# Nanobody mutations at the surface of a Bacteroidota HPt domain

The site on this HPt domain-containing protein from Bacteroidota mixes nonpolar side chains with acidic and polar groups across helices and loops. A binder must cover the former without stranding the latter away from hydrogen-bonding partners. All structures and effects described here are computational predictions, and real binding may differ.

Target sequence: MVDRNNFRETYQIFDQDVIIEIINIYIDEYPEKLEKLARNIQERDLKSLRFNVHNLKGVLSNFSAPEAFEMIRNFEKMVVDLLEGNIQDLDETVFENQLSEIKTAVIKVGEELKTIKQEMEKGEFNFHPNG

Starting nanobody (VHH) sequence: QVQLQESGGGLVQAGGSLRLSCAASGHTSDLNAAGWFRQAPGKEREFVGAIILSFGAASYADSVKDRFTISRDNAKNTVYLEMNNLKPEDTAVYYCAAFRPTYISSGGSKFITYWGQGTQVTVSS

Modelled complex:
Amino acid sequence: MVDRNNFRETYQIFDQDVIIEIINIYIDEYPEKLEKLARNIQERDLKSLRFNVHNLKGVLSNFSAPEAFEMIRNFEKMVVDLLEGNIQDLDETVFENQLSEIKTAVIKVGEELKTIKQEMEKGEFNFHPNG
Amino acid sequence: QVQLQESGGGLVQAGGSLRLSCAASGHTSDLNAAGWFRQAPGKEREFVGAIILSFGAASYADSVKDRFTISRDNAKNTVYLEMNNLKPEDTAVYYCAAFRPTYISSGGSKFITYWGQGTQVTVSS
Repeated sequence: MVDRNNFRETYQIFDQDVIIEIINIYIDEYPEKLEKLARNIQERDLKSLRFNVHNLKGVLSNFSAPEAFEMIRNFEKMVVDLLEGNIQDLDETVFENQLSEIKTAVIKVGEELKTIKQEMEKGEFNFHPNG
Repeated sequence: QVQLQESGGGLVQAGGSLRLSCAASGHTSDLNAAGWFRQAPGKEREFVGAIILSFGAASYADSVKDRFTISRDNAKNTVYLEMNNLKPEDTAVYYCAAFRPTYISSGGSKFITYWGQGTQVTVSS
């Protein structure tokens, strides 16, 4: 899920503490963000769903996870299409299935970021390759 | 395409303060970080500081830590550098940079750094 080379390149100019901080925030907050999406779908609250999926997309954009990001972007597009009348009916099962895939991807990104964090804390994740 | 425009440079006495601005225009929604670099005559461009836009978390070069502050206003697509207690060795052209991670922009995009044209800061003794 996480592209470690891209993550390394993106964050080589930042202090390690700053990167650990944003990883901790992601890990601490994504369960509630996913729960909000599930609740918005159950309540058919598409306006809140659009807001909350956009927020999750913005947070995830920081972690070099192209597959997870693309899943969320596609989900957001579907929600926007419903709100704008480009799609009039949508099976709630479609939303639930896509949310299940997004949940799996978000969790996997979180686990990979925990590994990167542990490597950084041990001095084993090199942001500045020898050159 | 992203365009960056710095402003706020000028001449200031040692111990003084300046605030630089960097306004971004174009396709800014996928930018994840922005920062400031500087280049004095005859020297290599050096890192000053950077901010992660979604989180507001910033890192600074040791030489400016505690004197400089980076902030952002995401609604205005603008990043700021507040420089306090300026020293003659801070004299440089200051460049704004913005960063687009390769894997976030529409698949197959490369890691891209956008640069402003720079603004001169001169600190007199």

Residues are numbered sequentially along each chain, without an antibody numbering scheme. Each mutant is made from and compared with the current lead, initially the starting nanobody.

## 1. F55L

The F55L mutant is predicted to be a much weaker binder than the current lead. In CDR2, F55 rests against target I22, I25, N62 and F63. Leucine keeps only the two isoleucines, and binder I52 loses target Y11. The smaller side chain probably cannot span the patch that the ring covers.

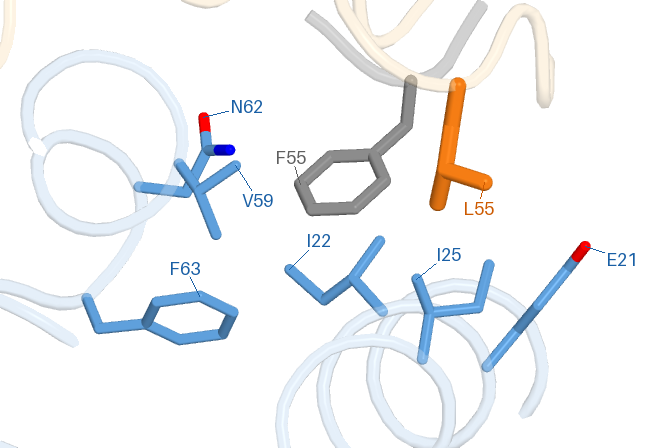
F55L near target I22, I25, N62 and F63, with the old side chain gray, the new one orange and target residues blue. These views use one predicted model apiece and draw its polar contacts as dashes; a bond that most other predictions lack is treated as absent in the text.

## 2. S59Y

Relative to the current lead, S59Y is predicted to strongly disfavor complex formation. S59, in CDR2, lies against target F14 and D15 and hydrogen-bonds to the D15 backbone. The mutant cannot be placed reliably, but tyrosine is plausibly too large for such a close approach.

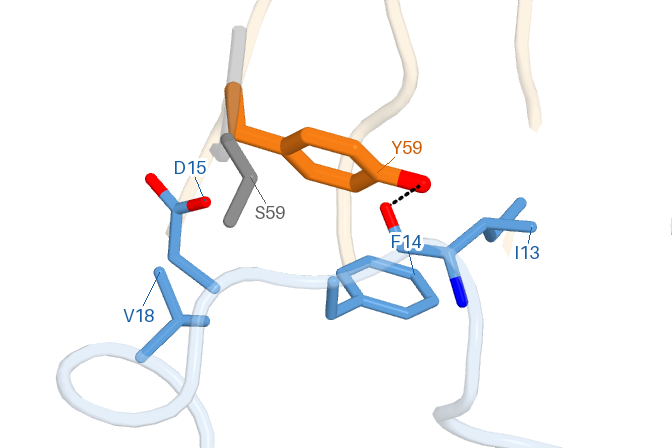
S59Y near target F14 and D15.

## 3. F55R and S59G

If the binder acquires F55R and S59G, the complex is expected to be far less stable. Arginine brings charge to the largely nonpolar patch around target I22, while glycine removes the hydroxyl beside target D15. The binding mode is uncertain, and the two effects cannot be separated.

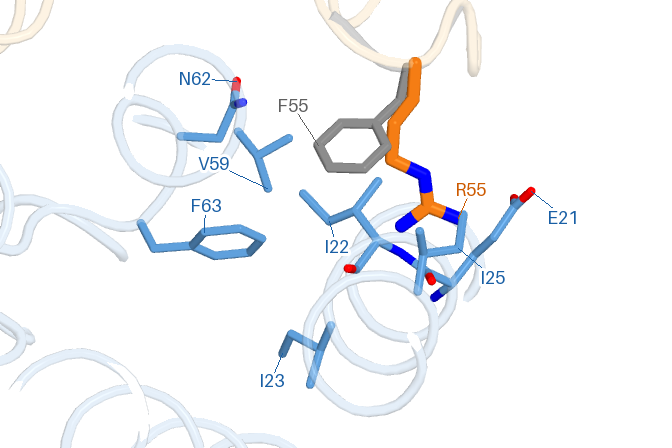
F55R overlaid on the earlier design's pose, near target I22, I25, N62 and F63.

## 4. F55D

With F55D in place, the binder is predicted to fall far short of the current lead. No dependable pose emerges. Short, charged aspartate would presumably cover little of target I22, I25 and F63 and be costly to bury there.

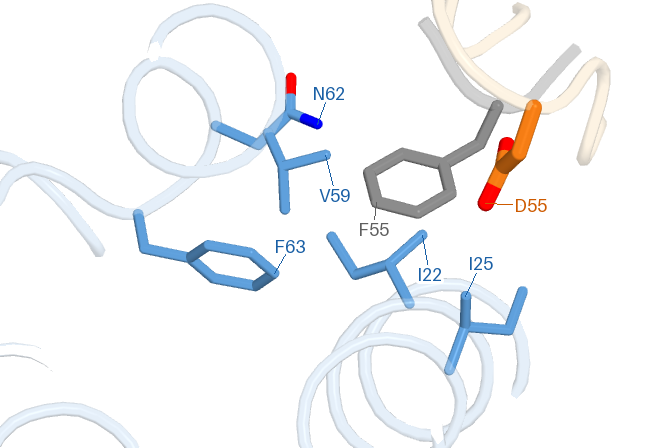
F55D near target I22, I25, N62 and F63.

## 5. S59R

Once S59R is introduced, the modelled interaction weakens sharply. Arginine could in principle pair with target D15, but the model settles on no clear arrangement. As with tyrosine, bulk and the loss of serine's short hydrogen bond are likely causes.

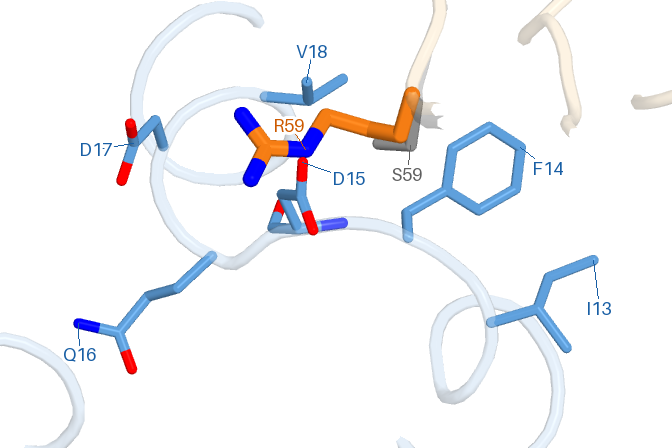
S59R overlaid on the earlier design's pose, near target F14 and D15.

## 6. I51W

The I51W mutant is computed to bind much more weakly. I51, in CDR2, only grazes target F14, and the mutant's placement is unreliable, so contacts explain little. This position usually faces the nanobody core, where tryptophan could displace neighboring interface residues.

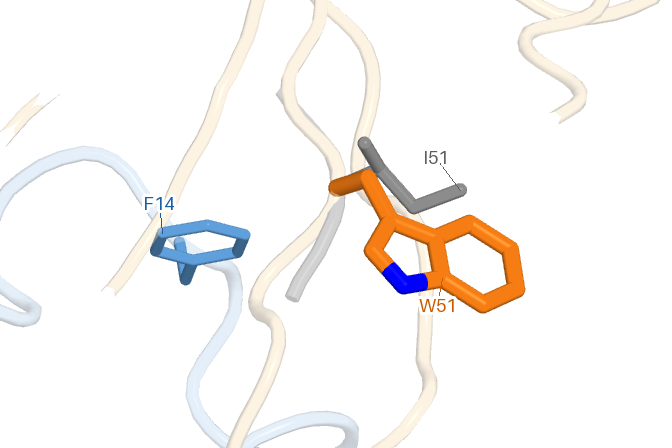
I51W overlaid on the earlier design's pose, near target F14.

## 7. I104S

In the model, I104S leaves complex formation essentially unaffected. The CDR3 isoleucine leans on target F69, whereas serine makes no consistent contact, suggesting that this nonpolar contact contributes little. The current lead is kept.

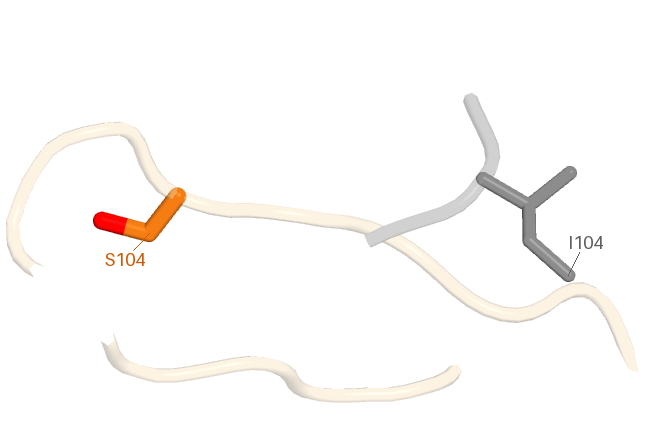
I104S with the old binder overlaid on the new pose and no target residue close enough to draw.

## 8. F99L

With F99L, the complex is expected to be about as stable as before. This CDR3 position gives up target I13 and merely brushes target T10, while binder S109 gains a hydrogen bond to target D3. The ring seems dispensable, perhaps because binder F47 and A50 also cover I13. The mutation is not adopted.

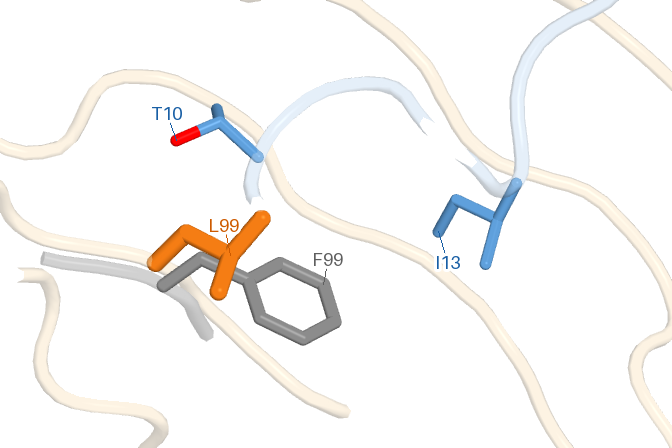
F99L near target T10 and I13.

## 9. N32V

With N32V in place, the binder is predicted to outbind the current lead. In CDR1, asparagine hydrogen-bonds to target Y11, while valine only lightly touches target T10, S61 and N62. These contacts do not explain the gain, though valine may be cheaper to bury than an amide. This mutant becomes the current lead.

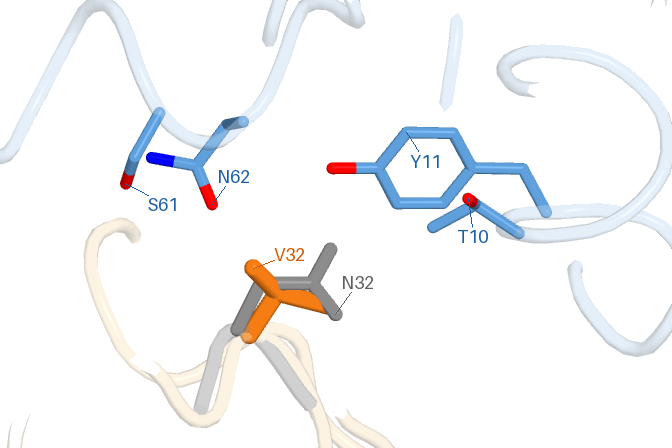
N32V near target T10, Y11, S61 and N62.

## 10. F55L with V32 present

Once F55L is introduced into the current lead, the predicted interaction weakens greatly. The ring's contacts with target I22, I25, N62 and F63 give way to an uncertain pose. Leucine falls short in both backgrounds, so hydrophobicity alone appears insufficient here.

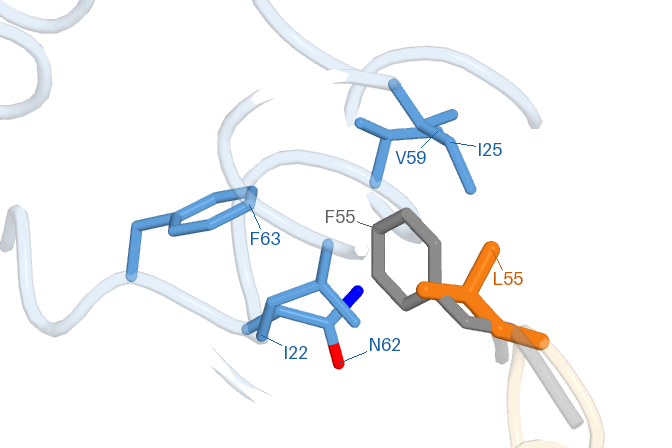
F55L near target I22, I25, N62 and F63.

## 11. F111R

The F111R mutant is predicted to bind about as well as the current lead. F111, in CDR3, lies across target E9 and T10. Arginine stays against E9 and hydrogen-bonds to its backbone, possibly offsetting the loss of T10. F111 is retained.

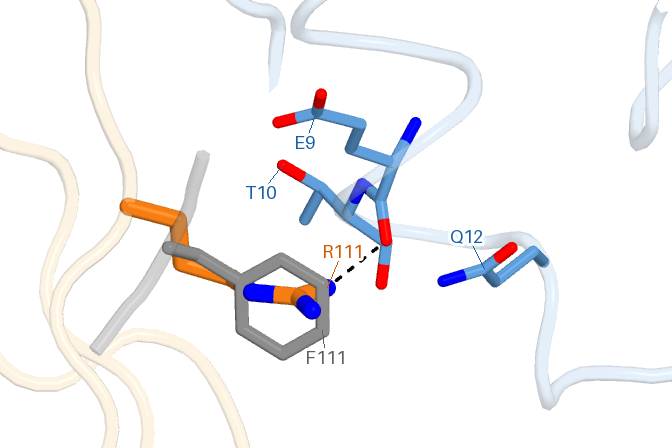
F111R near target E9 and T10.

## 12. I51V and T102E

Together, I51V and T102E seem to leave modelled complex formation unchanged. Valine skims target F14 just as isoleucine does. In CDR3, the T102 backbone hydrogen-bonds to target N6, whereas glutamate has no lasting contact, and binder F111 loses target E9. These contacts may be minor, although opposing effects could cancel. Neither mutation is kept.

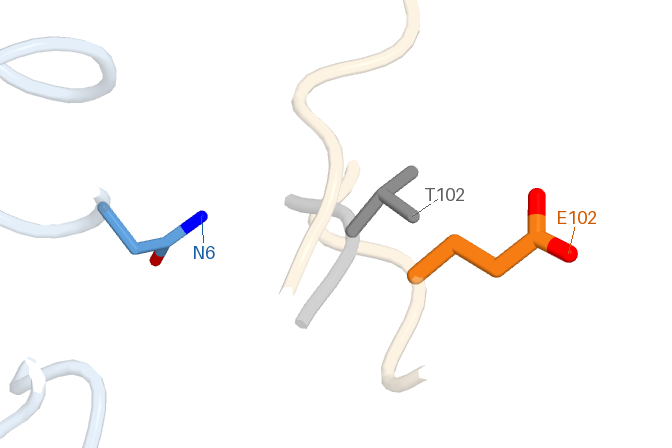
T102E near target N6.

## 13. F111L

If the binder acquires F111L, the complex is expected to be more stable. Leucine keeps the ring's contacts with target E9 and T10, and binder S109 gains a hydrogen bond to target D3. That bond also appears with F99L, without benefit, so a better fit of the compact side chain may matter more. This mutant becomes the current lead.

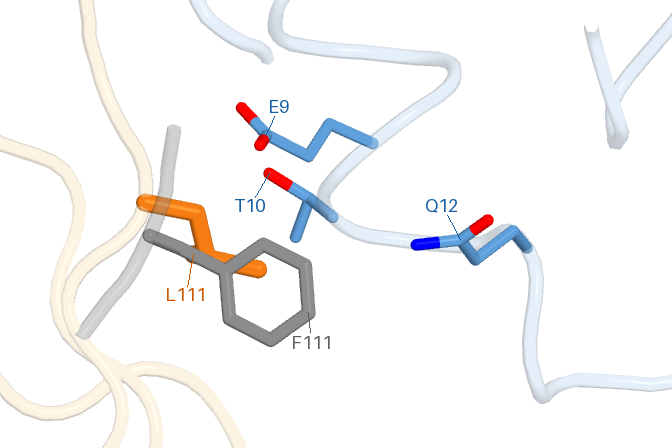
F111L near target E9 and T10.

## 14. S109V

With S109V in place, the binder is predicted to match the current lead. Serine, in CDR3, touches target N6 and hydrogen-bonds to target D3 through both side chain and backbone. Valine keeps the backbone bond and nestles among target D3, N6, S64 and P66. Wider packing apparently balances the lost hydroxyl, and the current lead stands.

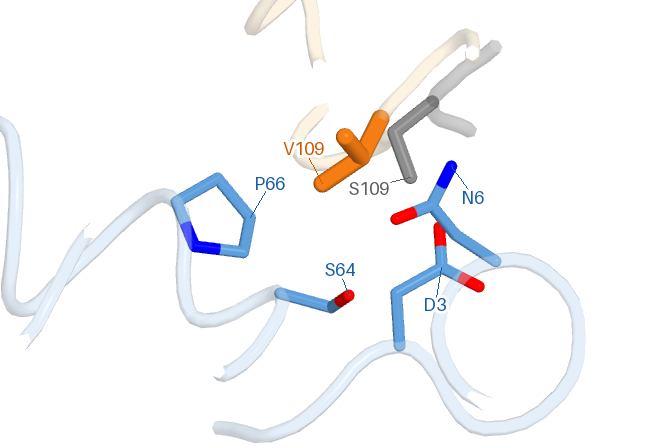
S109V near target D3, N6, S64 and P66.

## 15. S59L

Once S59L is introduced, the computed interaction weakens severely, leaving no trustworthy pose. Leucine might suit target F14, but it cannot hydrogen-bond to the target D15 backbone. Aromatic, charged and aliphatic replacements all fare badly, suggesting a need for serine's small size, its hydroxyl or both.

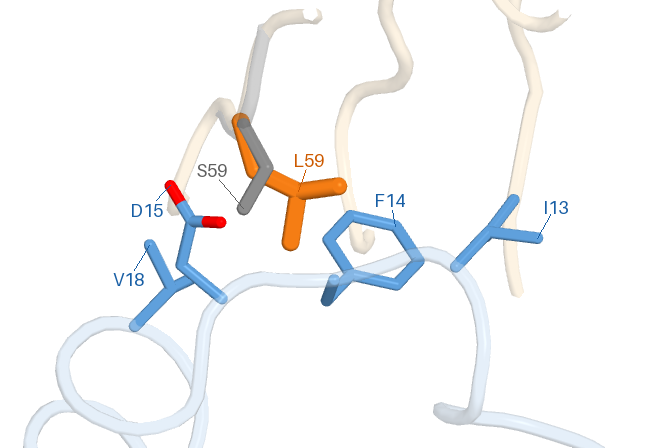
S59L overlaid on the earlier design's pose, near target F14 and D15.

## 16. P101Q

The P101Q mutant is predicted to be the stronger binder. The CDR3 proline makes only glancing contact with target N6 and S61, whereas glutamine hydrogen-bonds to target N6 and T10. Binder Y103 gains contacts with target S61 and A65, including a hydrogen bond to the S61 backbone, while binder S109 loses a bond to target D3. An amide probably suits this polar surface, and removing proline may let the loop adjust. This mutant becomes the current lead.

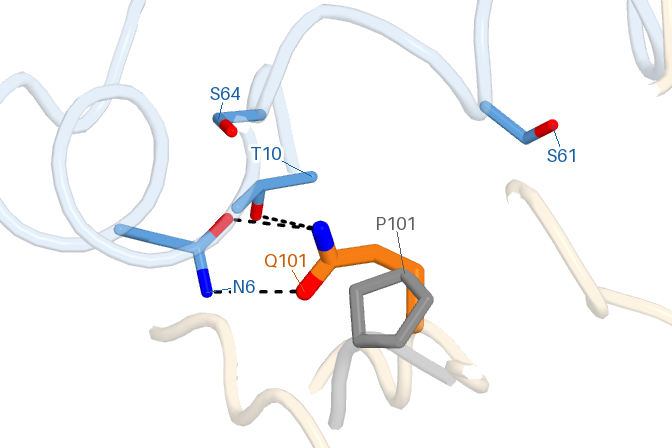
P101Q near target N6, T10, S61 and S64.

## 17. S54L and S109V

Relative to the current lead, S54L and S109V together are predicted to favor complex formation. In CDR2, position 54 trades a hydrogen bond to target N62 for nonpolar contact with target V59. Position 109 extends its contacts from target N6 to D3, S64 and P66 as well. Binder V32 now meets target N62, binder Q101 hydrogen-bonds to target S64, and binder Y103 forms a backbone hydrogen bond to target R73 while losing packing against S64 and A65.

S109V alone makes no clear difference in mutant 14, but that background lacks Q101, so the gain cannot be assigned to S54L. Both mutations are carried forward.

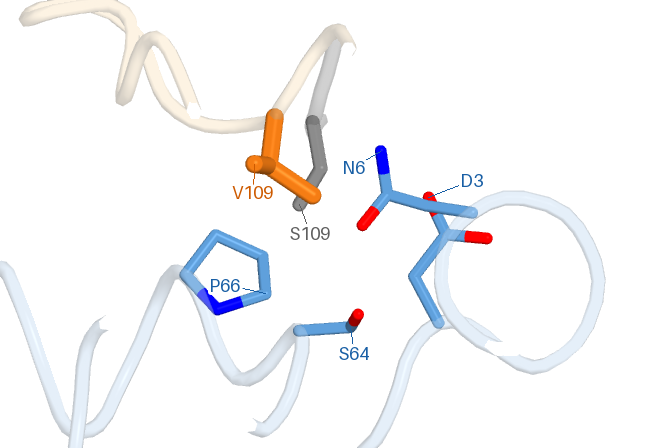
S109V near target D3, N6, S64 and P66.

## 18. V32I

With V32I, the complex is expected to remain about as stable as before. Isoleucine keeps valine's contact with target N62 and adds S61. The extra carbon seems to fit without adding much, and V32 stays.

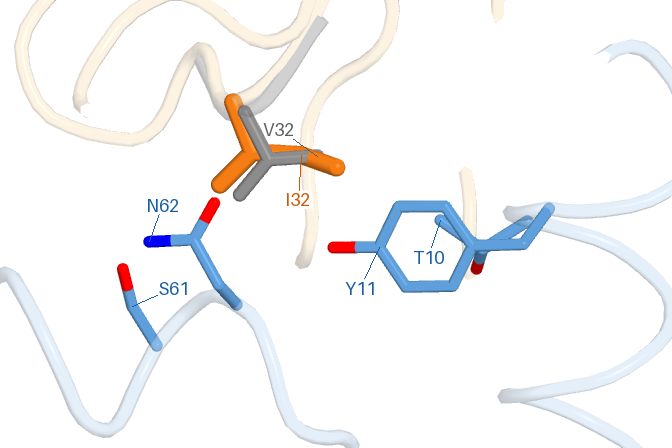
V32I near target S61 and N62.

## What the target wants from a binder

The best design is mutant 17, which carries N32V, S54L, P101Q, S109V and F111L. It has a confidently modelled interface and is predicted to bind far better than the starting nanobody.

Final sequence: QVQLQESGGGLVQAGGSLRLSCAASGHTSDLVAAGWFRQAPGKEREFVGAIILLFGAASYADSVKDRFTISRDNAKNTVYLEMNNLKPEDTAVYYCAAFRQTYISSGGVKLITYWGQGTQVTVSS

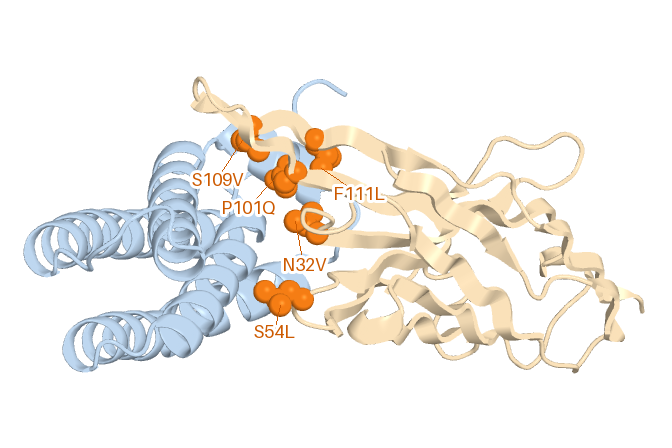
The final complex, with the target pale blue, the binder pale orange and side chains that differ from the start as orange spheres.

The predictions favor keeping two CDR2 anchors: the aromatic F55 over target I22, I25, N62 and F63, and the small, hydrogen-bonding S59 at the target D15 backbone. Binder A33, F47, A50 and I52 cover target Y11, I13 and F14, though their individual importance is untested.

Around these, the model prefers valine or isoleucine at binder position 32, leucine at 111, and glutamine at 101 to hydrogen-bond with target N6, T10 and S64. Aliphatic L54 and V109 are favored as a pair, while binder positions 99 and 104 tolerate the smaller residues tried. The predictions argue against leucine or charge at 55, larger side chains at 59, and tryptophan at 51.